Target, the divalent cation tolerance protein of Butyrivibrio sp. INlla16 (possibly one domain of it): MYKIETFIPKESLQVIRQALLEVDAGHIGNYRGCLSYYPVTGVWFSEEGSNPTIGRQGEWSEEPELKVEVNVEDANKDRTVEAIRRFHPYEEPVINVIKLDTGDSAAFKRIKEMETILDTALQKLGAEDIEELKAYQPEIDRLAAYYSSQDWKDDFALDEAGKLPADLKRGVLSEDGIYNMLERYKELLDSID

Starting design, a 63-residue minibinder: RKPLTLKEYVRRALSYARGDITDEEAEEAYELAKEYIDSPFAEEYNGEFGLAVFAVVRRLERQ

A model of the two together, with the target as the first chain:
């Protein structure tokens, strides 16, 4: 994943948004058109040989601008840079392309995988689908092993530290979410015989 | 920093799809962009050239 940044006059915000939408930049899960922007002061010195429209040779200049940031998948990086450059109002636009290290991506993947197991088990329990639950036992065992693991403790600590995405479903990290499912399953099995 | 003139802006935006364009093609695109800016709806874009350029480029790409 990449973060792409550019600097524009505030009047260019809508054309840059249109250009980004056209190439589907800022598509994150079920949300599209995701971008951030904030005011900055652009500062530069115009050297001899420059041909400035704003400012003069041999002088410092300051102008209000917007810094625009958008996250894109690797496959969409080049299209996004091209779209920005194409519709940018400056002759030599600044476009920064930054490779993101998503640090805890393995933890996010693990949590998502365990949440799928929990949701599936709860669905089967709600339906009292005993044959399906017995067939699903290997995945339930993986979830139970996760609950007692160091990985669960590490993932729980990430959540307490506010380091998990706000939209990541994480019922598996509640103190008793996995426990309550396992107890319901045990109670259901005990009731059959 | 140097903002593009309207003609330079539309020329660059159009050339991404067509490669180097002729001065005649750039002039035609510039005249269309001026018509867009002079329209009664130009104020919806706060007088900004960018949306006019976007609209003209998309119109000409359909040809």
């Amino acid at each position: 994943m990449y973060k792409i940044e550019t600097f524009i006059p505030k009047e260019s915000l809508q054309v840059i948004r249109q250009a980004l939408l056209e190439v589907d930049a800022g598509h994150i899960g079920n949300y599209r058109g995701c971008l951030s922007y904030y005011p900055v002061t652009g500062v530069w010195f115009s050297e001899e040989g420059s041909n400035p429209t704003i400012g003069r040779q041999g002088e410092w200049s300051e102008e209000p601008e917007l810094k625009v940031e958008v996250n894109v998948e690797d496959a969409n990086k080049d299209r996004t840079v091209e779209a920005i450059r194409r519709f940018h109002p400056y002759e030599e636009p600044v476009i920064n392309v930054i490779k993101l290290d998503t640090g805890d991506s393995a933890a996010f993947k693990r949590i998502k995988e365990m949440e799928t197991i929990l949701d599936t088990a709860l669905q089967k329990l709600g339906a009292e689908d005993i044959e399906e639950l017995k067939a699903y036992q290997p995945e339930i065992d993986r979830l139970a092993a996760y609950y007692s693991s160091q990985d669960w403790k590490d993932d729980f600590a990430l959540d307490e530290a506010g380091k998990l995405p706000a939209d990541l479903k994480r019922g598996v990290l509640s103190e008793d979410g996995i426990y309550n499912m396992l107890e319901r399953y045990k109670e259901l099995l005990d009731s059959i015989d | 920093r140097k903002p593009l003139t309207l003609k330079e802006y539309v020329r660059r935006a159009l050339s991404y799809a067509r490669g180097d364009i002729t001065d005649e093609e750039a002039e035609e695109a510039y005249e269309l962009a001026k018509e867009y800016i002079d329209s009664p709806f130009a104020e919806e874009y706060n007088g900004e050239f960018g949306l006019a350029v976007f609209a003209v480029v998309r119109r000409l790409e359909r040809q």

The site combined a helical face of the target, bearing V15, Q18, E22, R86 and F87, with the loop from H88 to E91 and nearby W44, T53 and E65. The binder met it with its N-terminal loop and helices 1 and 3. All structures and changes in binding were computed, not measured. Each trial applied swaps to the best binder so far, the incumbent.

## Trial 1

R1K + F54N + E61K altered three contacts. Binder R1 had lain on target W44 and paired with E65, binder F54 had covered target V15, Q18, E22 and F87, and binder E61 had formed a salt bridge with target R86.

Computed binding fell sharply, and no reliable pose emerged. Plausibly, asparagine was too polar for the V15/F87 patch and lysine repelled R86, but the effects could not be separated.

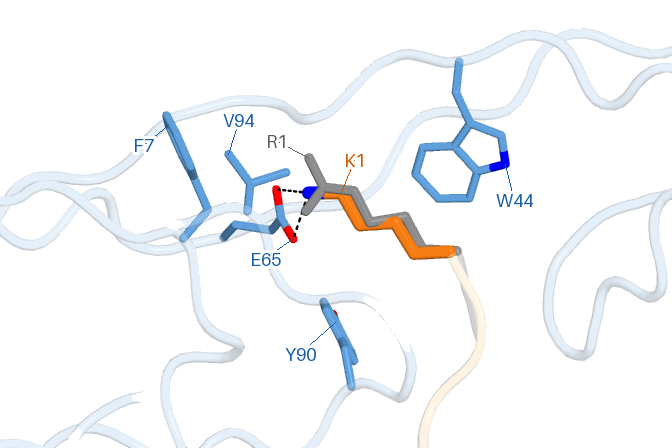
R1K near target W44, E65 and Y90, with the old side chain gray, the new one orange and target residues blue. Here and below, any dashes link polar atoms that lie close in one sampled model; the text goes by what most predictions agree on, which may be fewer bonds.

## Trial 2

In K2E + A13I, the original lysine had shared a backbone hydrogen bond with target E91. The helix 1 alanine had rested on target F87, its backbone bonded to R86.

The variant underperformed in silico, and its placement was uncertain. Glutamate may have repelled E91, or isoleucine may have crowded a close approach.

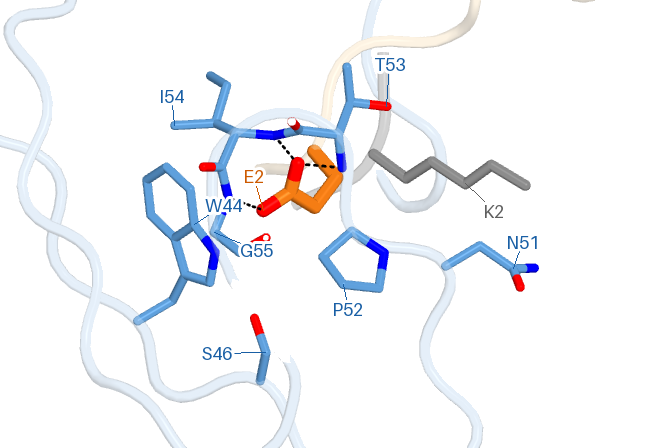
K2E near target N51, P52 and T53.

## Trial 3

F54V + R58Q changed helix 3, where phenylalanine had covered the target's V15/F87 patch and arginine had paired with target E22, close to the like-charged R86.

The calculation rated it about level with the incumbent, which stayed. Valine still touched V15 and F87, while glutamine made no lasting contact. A smaller nonpolar group seemed tolerable, and losing the salt bridge may have been offset by relieving repulsion.

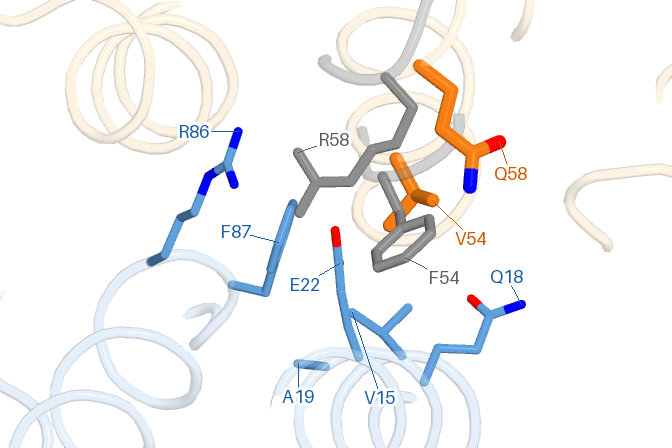
F54V + R58Q facing target V15, E22, R86 and F87.

## Trial 4

K2H + A13E revisited the lysine bonded to target E91 and the alanine against target F87.

This pair was strongly disfavored by the calculation and yielded no dependable pose. As with isoleucine, position 13 may have lacked room, now with the added cost of burying a charge. Histidine's share was unknown.

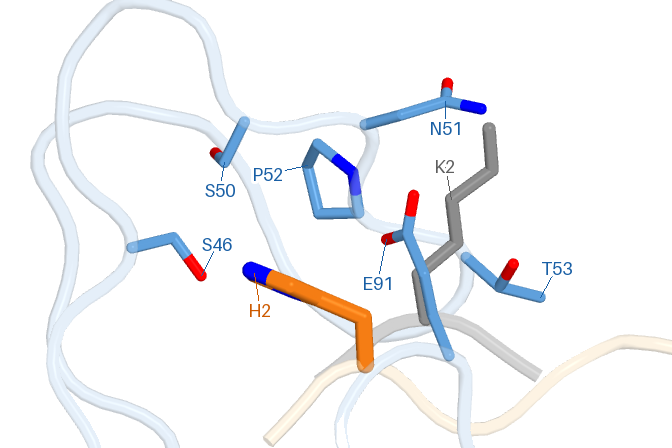
K2H near target N51, P52 and E91.

## Trial 5

R1P + R12I replaced both the arginine at target W44 and E65 and the helix 1 arginine that hydrogen-bonded to the backbone of target R85, H88, Y90 and E91.

The design was inferior by the score, with no trustworthy pose. Arginine can donate hydrogen bonds to several carbonyls at once, which isoleucine's side chain cannot. Proline also removed the charge facing E65.

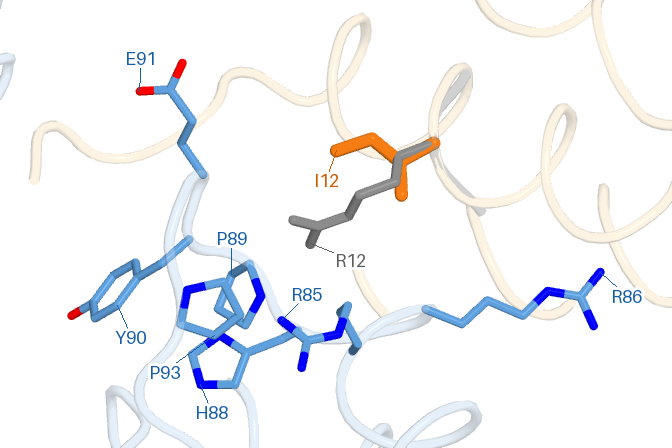
R12I near target R85, H88, Y90 and E91, with the variant overlaid on the earlier design's pose.

## Trial 6

P3V + A17Q + E48L replaced a proline on target T53 and Y90, an alanine grazing target R86, and a glutamate against target E11 and S12.

Computed binding was essentially unchanged, so the incumbent remained. Binder V3 added a backbone bond to target T53 and reached I54, and binder R1 gained backbone bonds to both. Binder Q17 still grazed R86, while L48 kept only target E11. The extra bonds brought no net benefit in this combination.

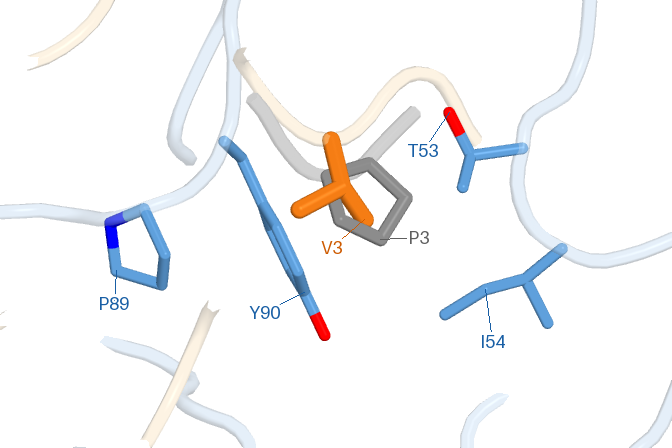
P3V beside target T53, I54 and Y90.

## Trial 7

P3L + R58M exchanged the same proline, along with the arginine near target E22 and R86.

The variant outperformed the incumbent in silico and replaced it. Binder L3 lay against target T53, I54, P89 and Y90, and the backbone bonds seen with valine reappeared. Binder M58 rested on target E22 and F87. Since those bonds had not sufficed before, leucine's longer reach or methionine's uncharged packing probably contributed.

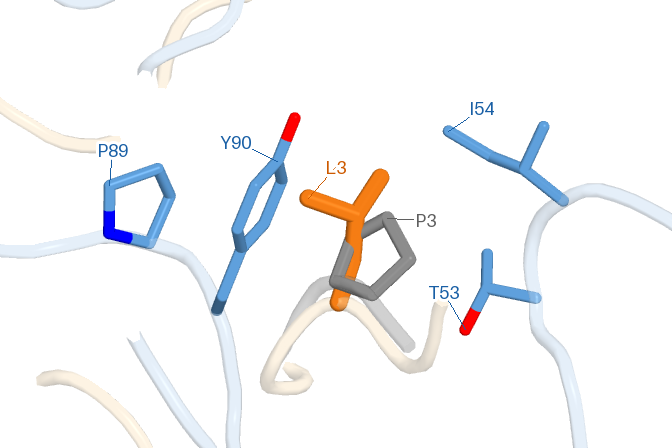
P3L among target T53, I54, P89 and Y90.

## Trial 8

R1W + K2L changed the N-terminus. Arginine had touched target W44 and Y90 and bonded to the T53 and I54 backbone, while lysine had contacted target E91.

The result was expected to be a weaker binder. Binder L2 added target N51 and P52. Binder W1 touched target W44, E65 and Y90 but lost its backbone bonds, which the added nonpolar surface apparently did not repay.

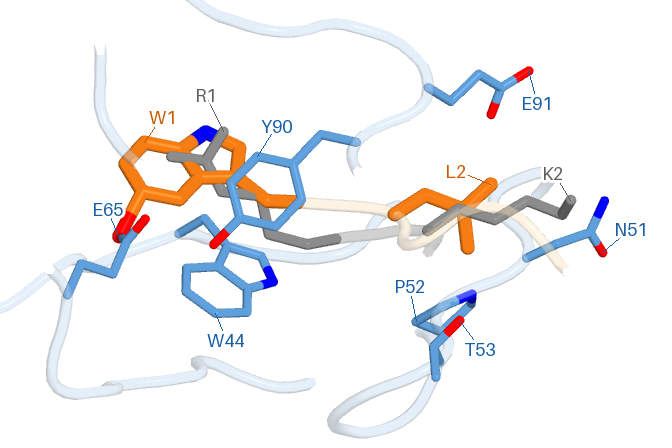
R1W + K2L near target W44, N51, P52, E65 and E91.

## Trial 9

L3E + R12L replaced the leucine on target T53, I54, P89 and Y90 and the arginine bonded to the backbone of target R85, Y90 and E91.

Computed binding went down. Binder E3 kept most contacts but lost P89, and binder L12 merely brushed R85. Together with trial 5, this suggested that position 12 needed hydrogen-bond donors, although a charge at position 3 may also have hurt.

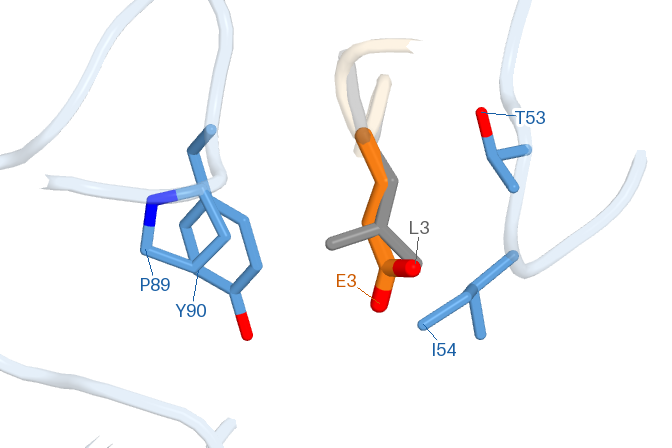
L3E among target T53, I54, P89 and Y90.

## Trial 10

G19P + G47A + V57A involved two glycines without steady target contact and a helix 3 valine on target F87.

The calculation favored this design, which became the incumbent. Binder A57 still touched F87, A47 reached target E11, and binder Y45 settled against target E11 and S12, while binder E48 lost its contacts there. P19 made none. Replacing flexible glycines may have steadied the fold.

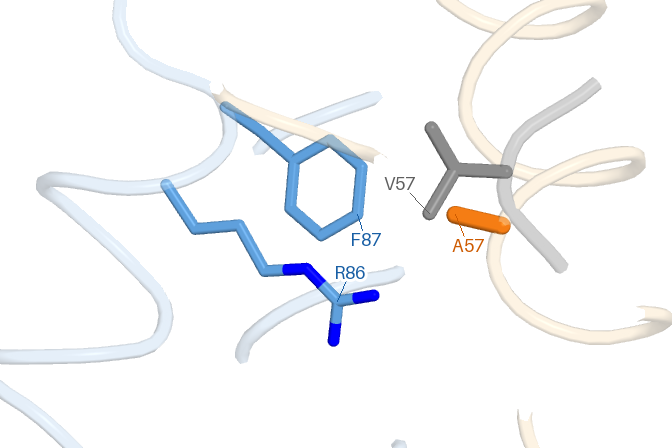
V57A beside target R86 and F87.

## Trial 11

E43P + V56L changed a loop residue and a helix 3 residue, neither in steady contact with the target.

The pair was superior by the score and was carried forward. Neither new residue engaged the target, and binder A47 and L51 lost contact with target E11 and V15, respectively. The contacts did not explain the gain; a stiffer loop or better internal packing might.

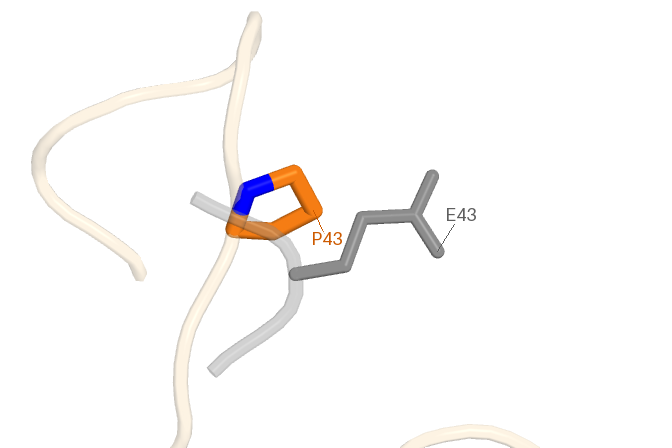
E43P, with no target residue close enough to be drawn.

## Trial 12

N46A + G50S + E61D replaced an asparagine grazing target E11, a glycine grazing target V15, and the glutamate paired with target R86.

The variant underperformed in silico. Binder S50 packed on V15 and D61 preserved the salt bridge, but A46 lost contact and binder Y45 left target E11. Asparagine may have helped shape that loop.

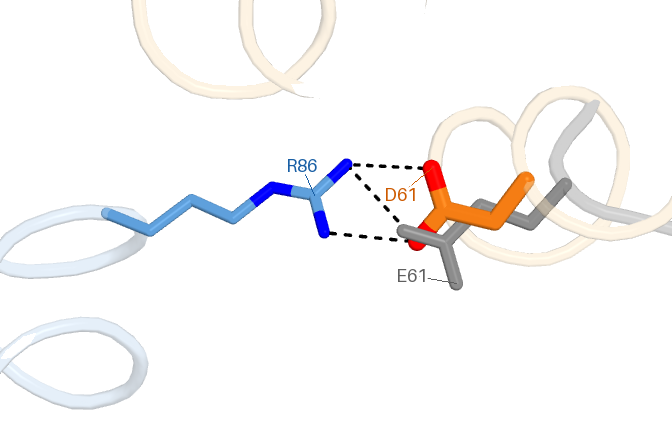
E61D beside target R86.

## Trial 13

R1W + F54H replaced the arginine paired with target E65 and the phenylalanine now covering target V15, Q18, A19 and F87.

Computed binding dropped steeply. Binder W1 kept its backbone bonds this time but could form no salt bridge, and binder H54 retained only Q18 and F87. A polar ring probably suited this patch poorly, given that valine had been tolerated.

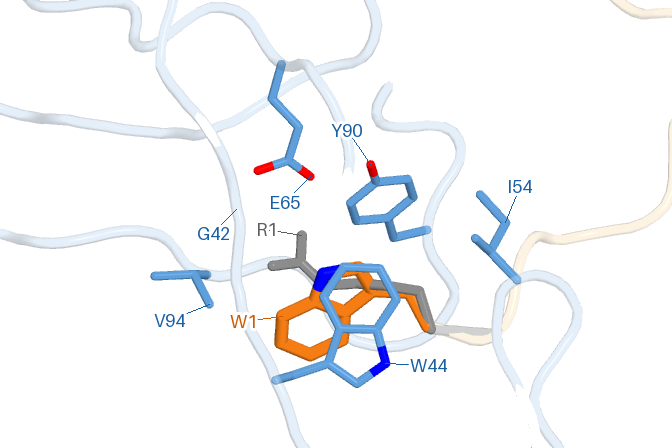
R1W near target W44, I54, E65 and Y90.

## Trial 14

A26V + G50A enlarged a helix 2 alanine that had no steady target contact and the helix 3 glycine beside target V15.

The design was expected to be a stronger binder and became the incumbent. Binder A50 packed on V15, A47 regained target E11, and binder Y45 gained a hydrogen bond to target S12 and contact with P89. The added methyl plausibly filled a gap and stabilized the helix, though V26, still away from the target, may have helped internally.

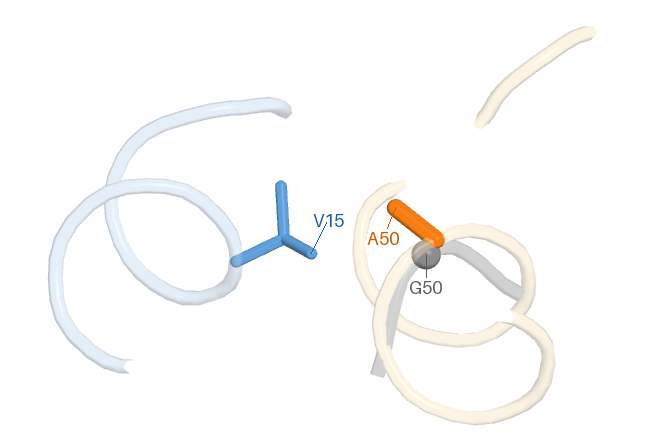
G50A beside target V15.

## Trial 15

R1T + F54H + E61L removed the partners of target E65 and R86, together with the phenylalanine over target V15 and F87.

It was far inferior by the score. Binder T1 kept its backbone bonds, but both salt bridges vanished, as did binder A13's bond to R86. Binder H54 touched target V15, Q18, E22 and F87, suggesting that occupying the patch was not enough without nonpolar character.

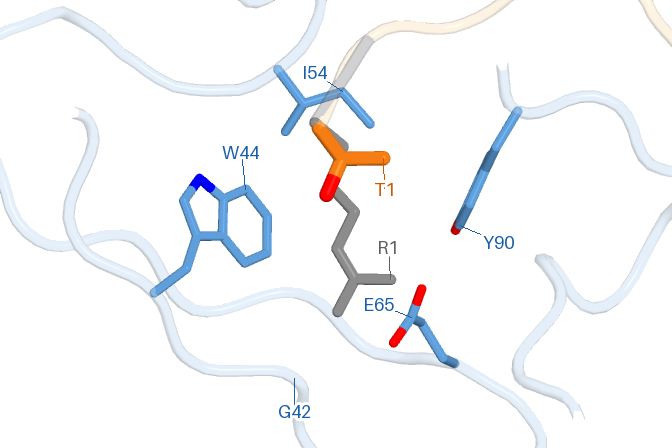
R1T near target W44, I54, E65 and Y90.

## Trial 16

R18N + N46A changed a loop arginine with no steady target contact and the asparagine grazing target E11.

The calculation disfavored the pair. Neither replacement engaged the target, and binder Y45 lost target E11, S12 and P89. As in trial 12, the asparagine seemed to matter through its neighbor.

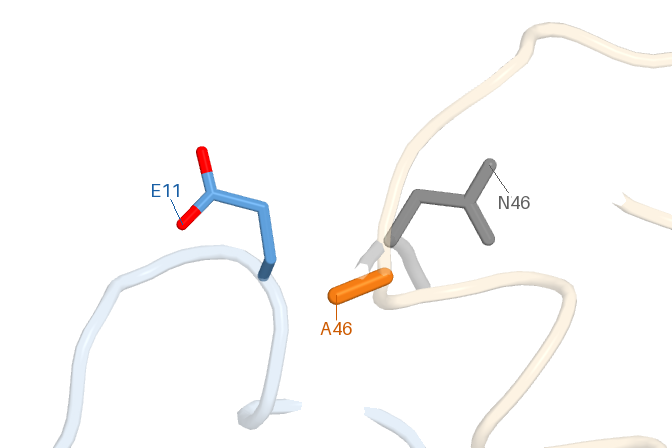
N46A near target E11.

## Trial 17

K2Y + A17S + Y45S replaced the lysine on target N51 and E91, the alanine grazing target R86, and the tyrosine on target E11, S12 and P89.

Computed binding declined. Binder Y2 lay on target S50, N51 and P52, and binder S17 still grazed R86, but S45 made no lasting contact. Losing the tyrosine's reach probably outweighed the new packing.

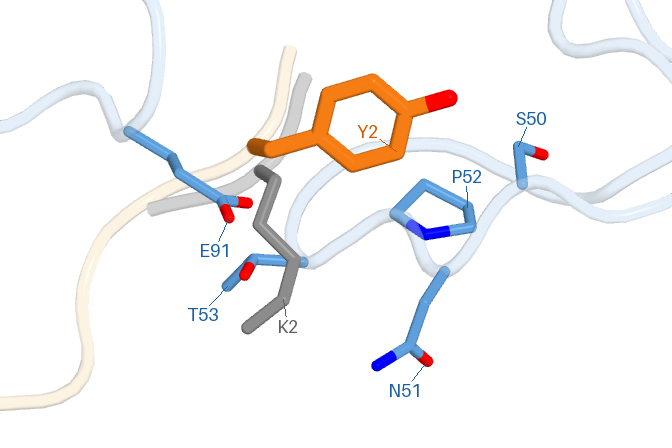
K2Y near target S50, N51, P52 and E91.

## Trial 18

N46A + A55R changed the asparagine beside target E11 and a helix 3 alanine without steady target contact.

This variant was expected to bind more weakly. Binder R55 found no partner, and although A46 still brushed E11, binder Y45 again lost its contacts. The recurrence with different companion swaps implicated N46A, though it was never tested alone.

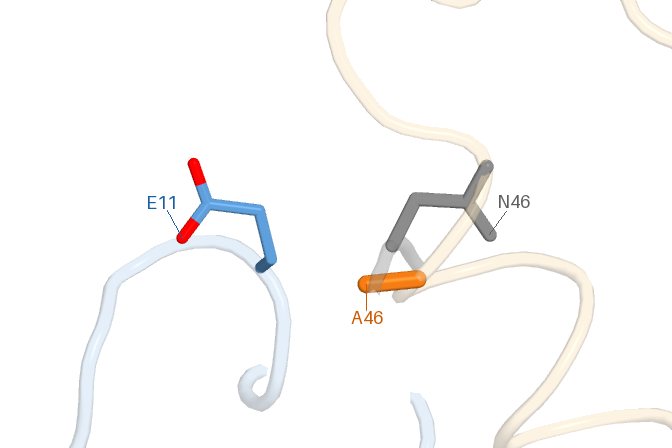
N46A beside target E11.

## What the predictions favor

The best design came from trial 14 and carried P3L + G19P + A26V + E43P + G47A + G50A + V56L + V57A + R58M. It far outperformed the start in silico, with a confidently predicted interface.

Final design: RKLLTLKEYVRRALSYARPDITDEEVEEAYELAKEYIDSPFAPEYNAEFALAVFALAMRLERQ

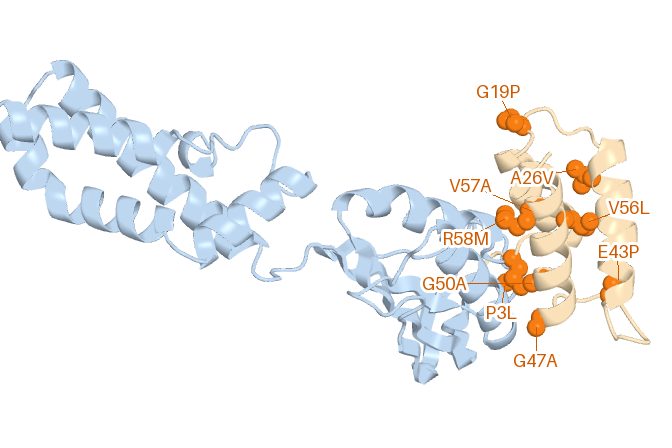
The final complex, with the target pale blue, the binder pale orange and side chains that differ from the start as orange spheres.

Because swaps came in groups, individual preferences remain inferences. The predictions favor nonpolar cover for target V15 and F87, supplied by binder F54 and M58, with alanines at 13, 50 and 57. Along the target's P89 to E91 loop and T53/I54, they favor an N-terminal segment making backbone bonds, with leucine at 3, backed by R12's hydrogen-bond donors. Binder Y9 and Y16 also packed on the target but were never varied.

At the rim, the predictions favor arginine at binder position 1 for target E65, an acid at 61 for target R86, and Y45, with N46 beside it, for target E11, S12 and P89. They weigh against polar residues at binder position 54, bulk or charge at 13, aliphatic replacements at 12, and giving up R1, K2, Y45 or N46.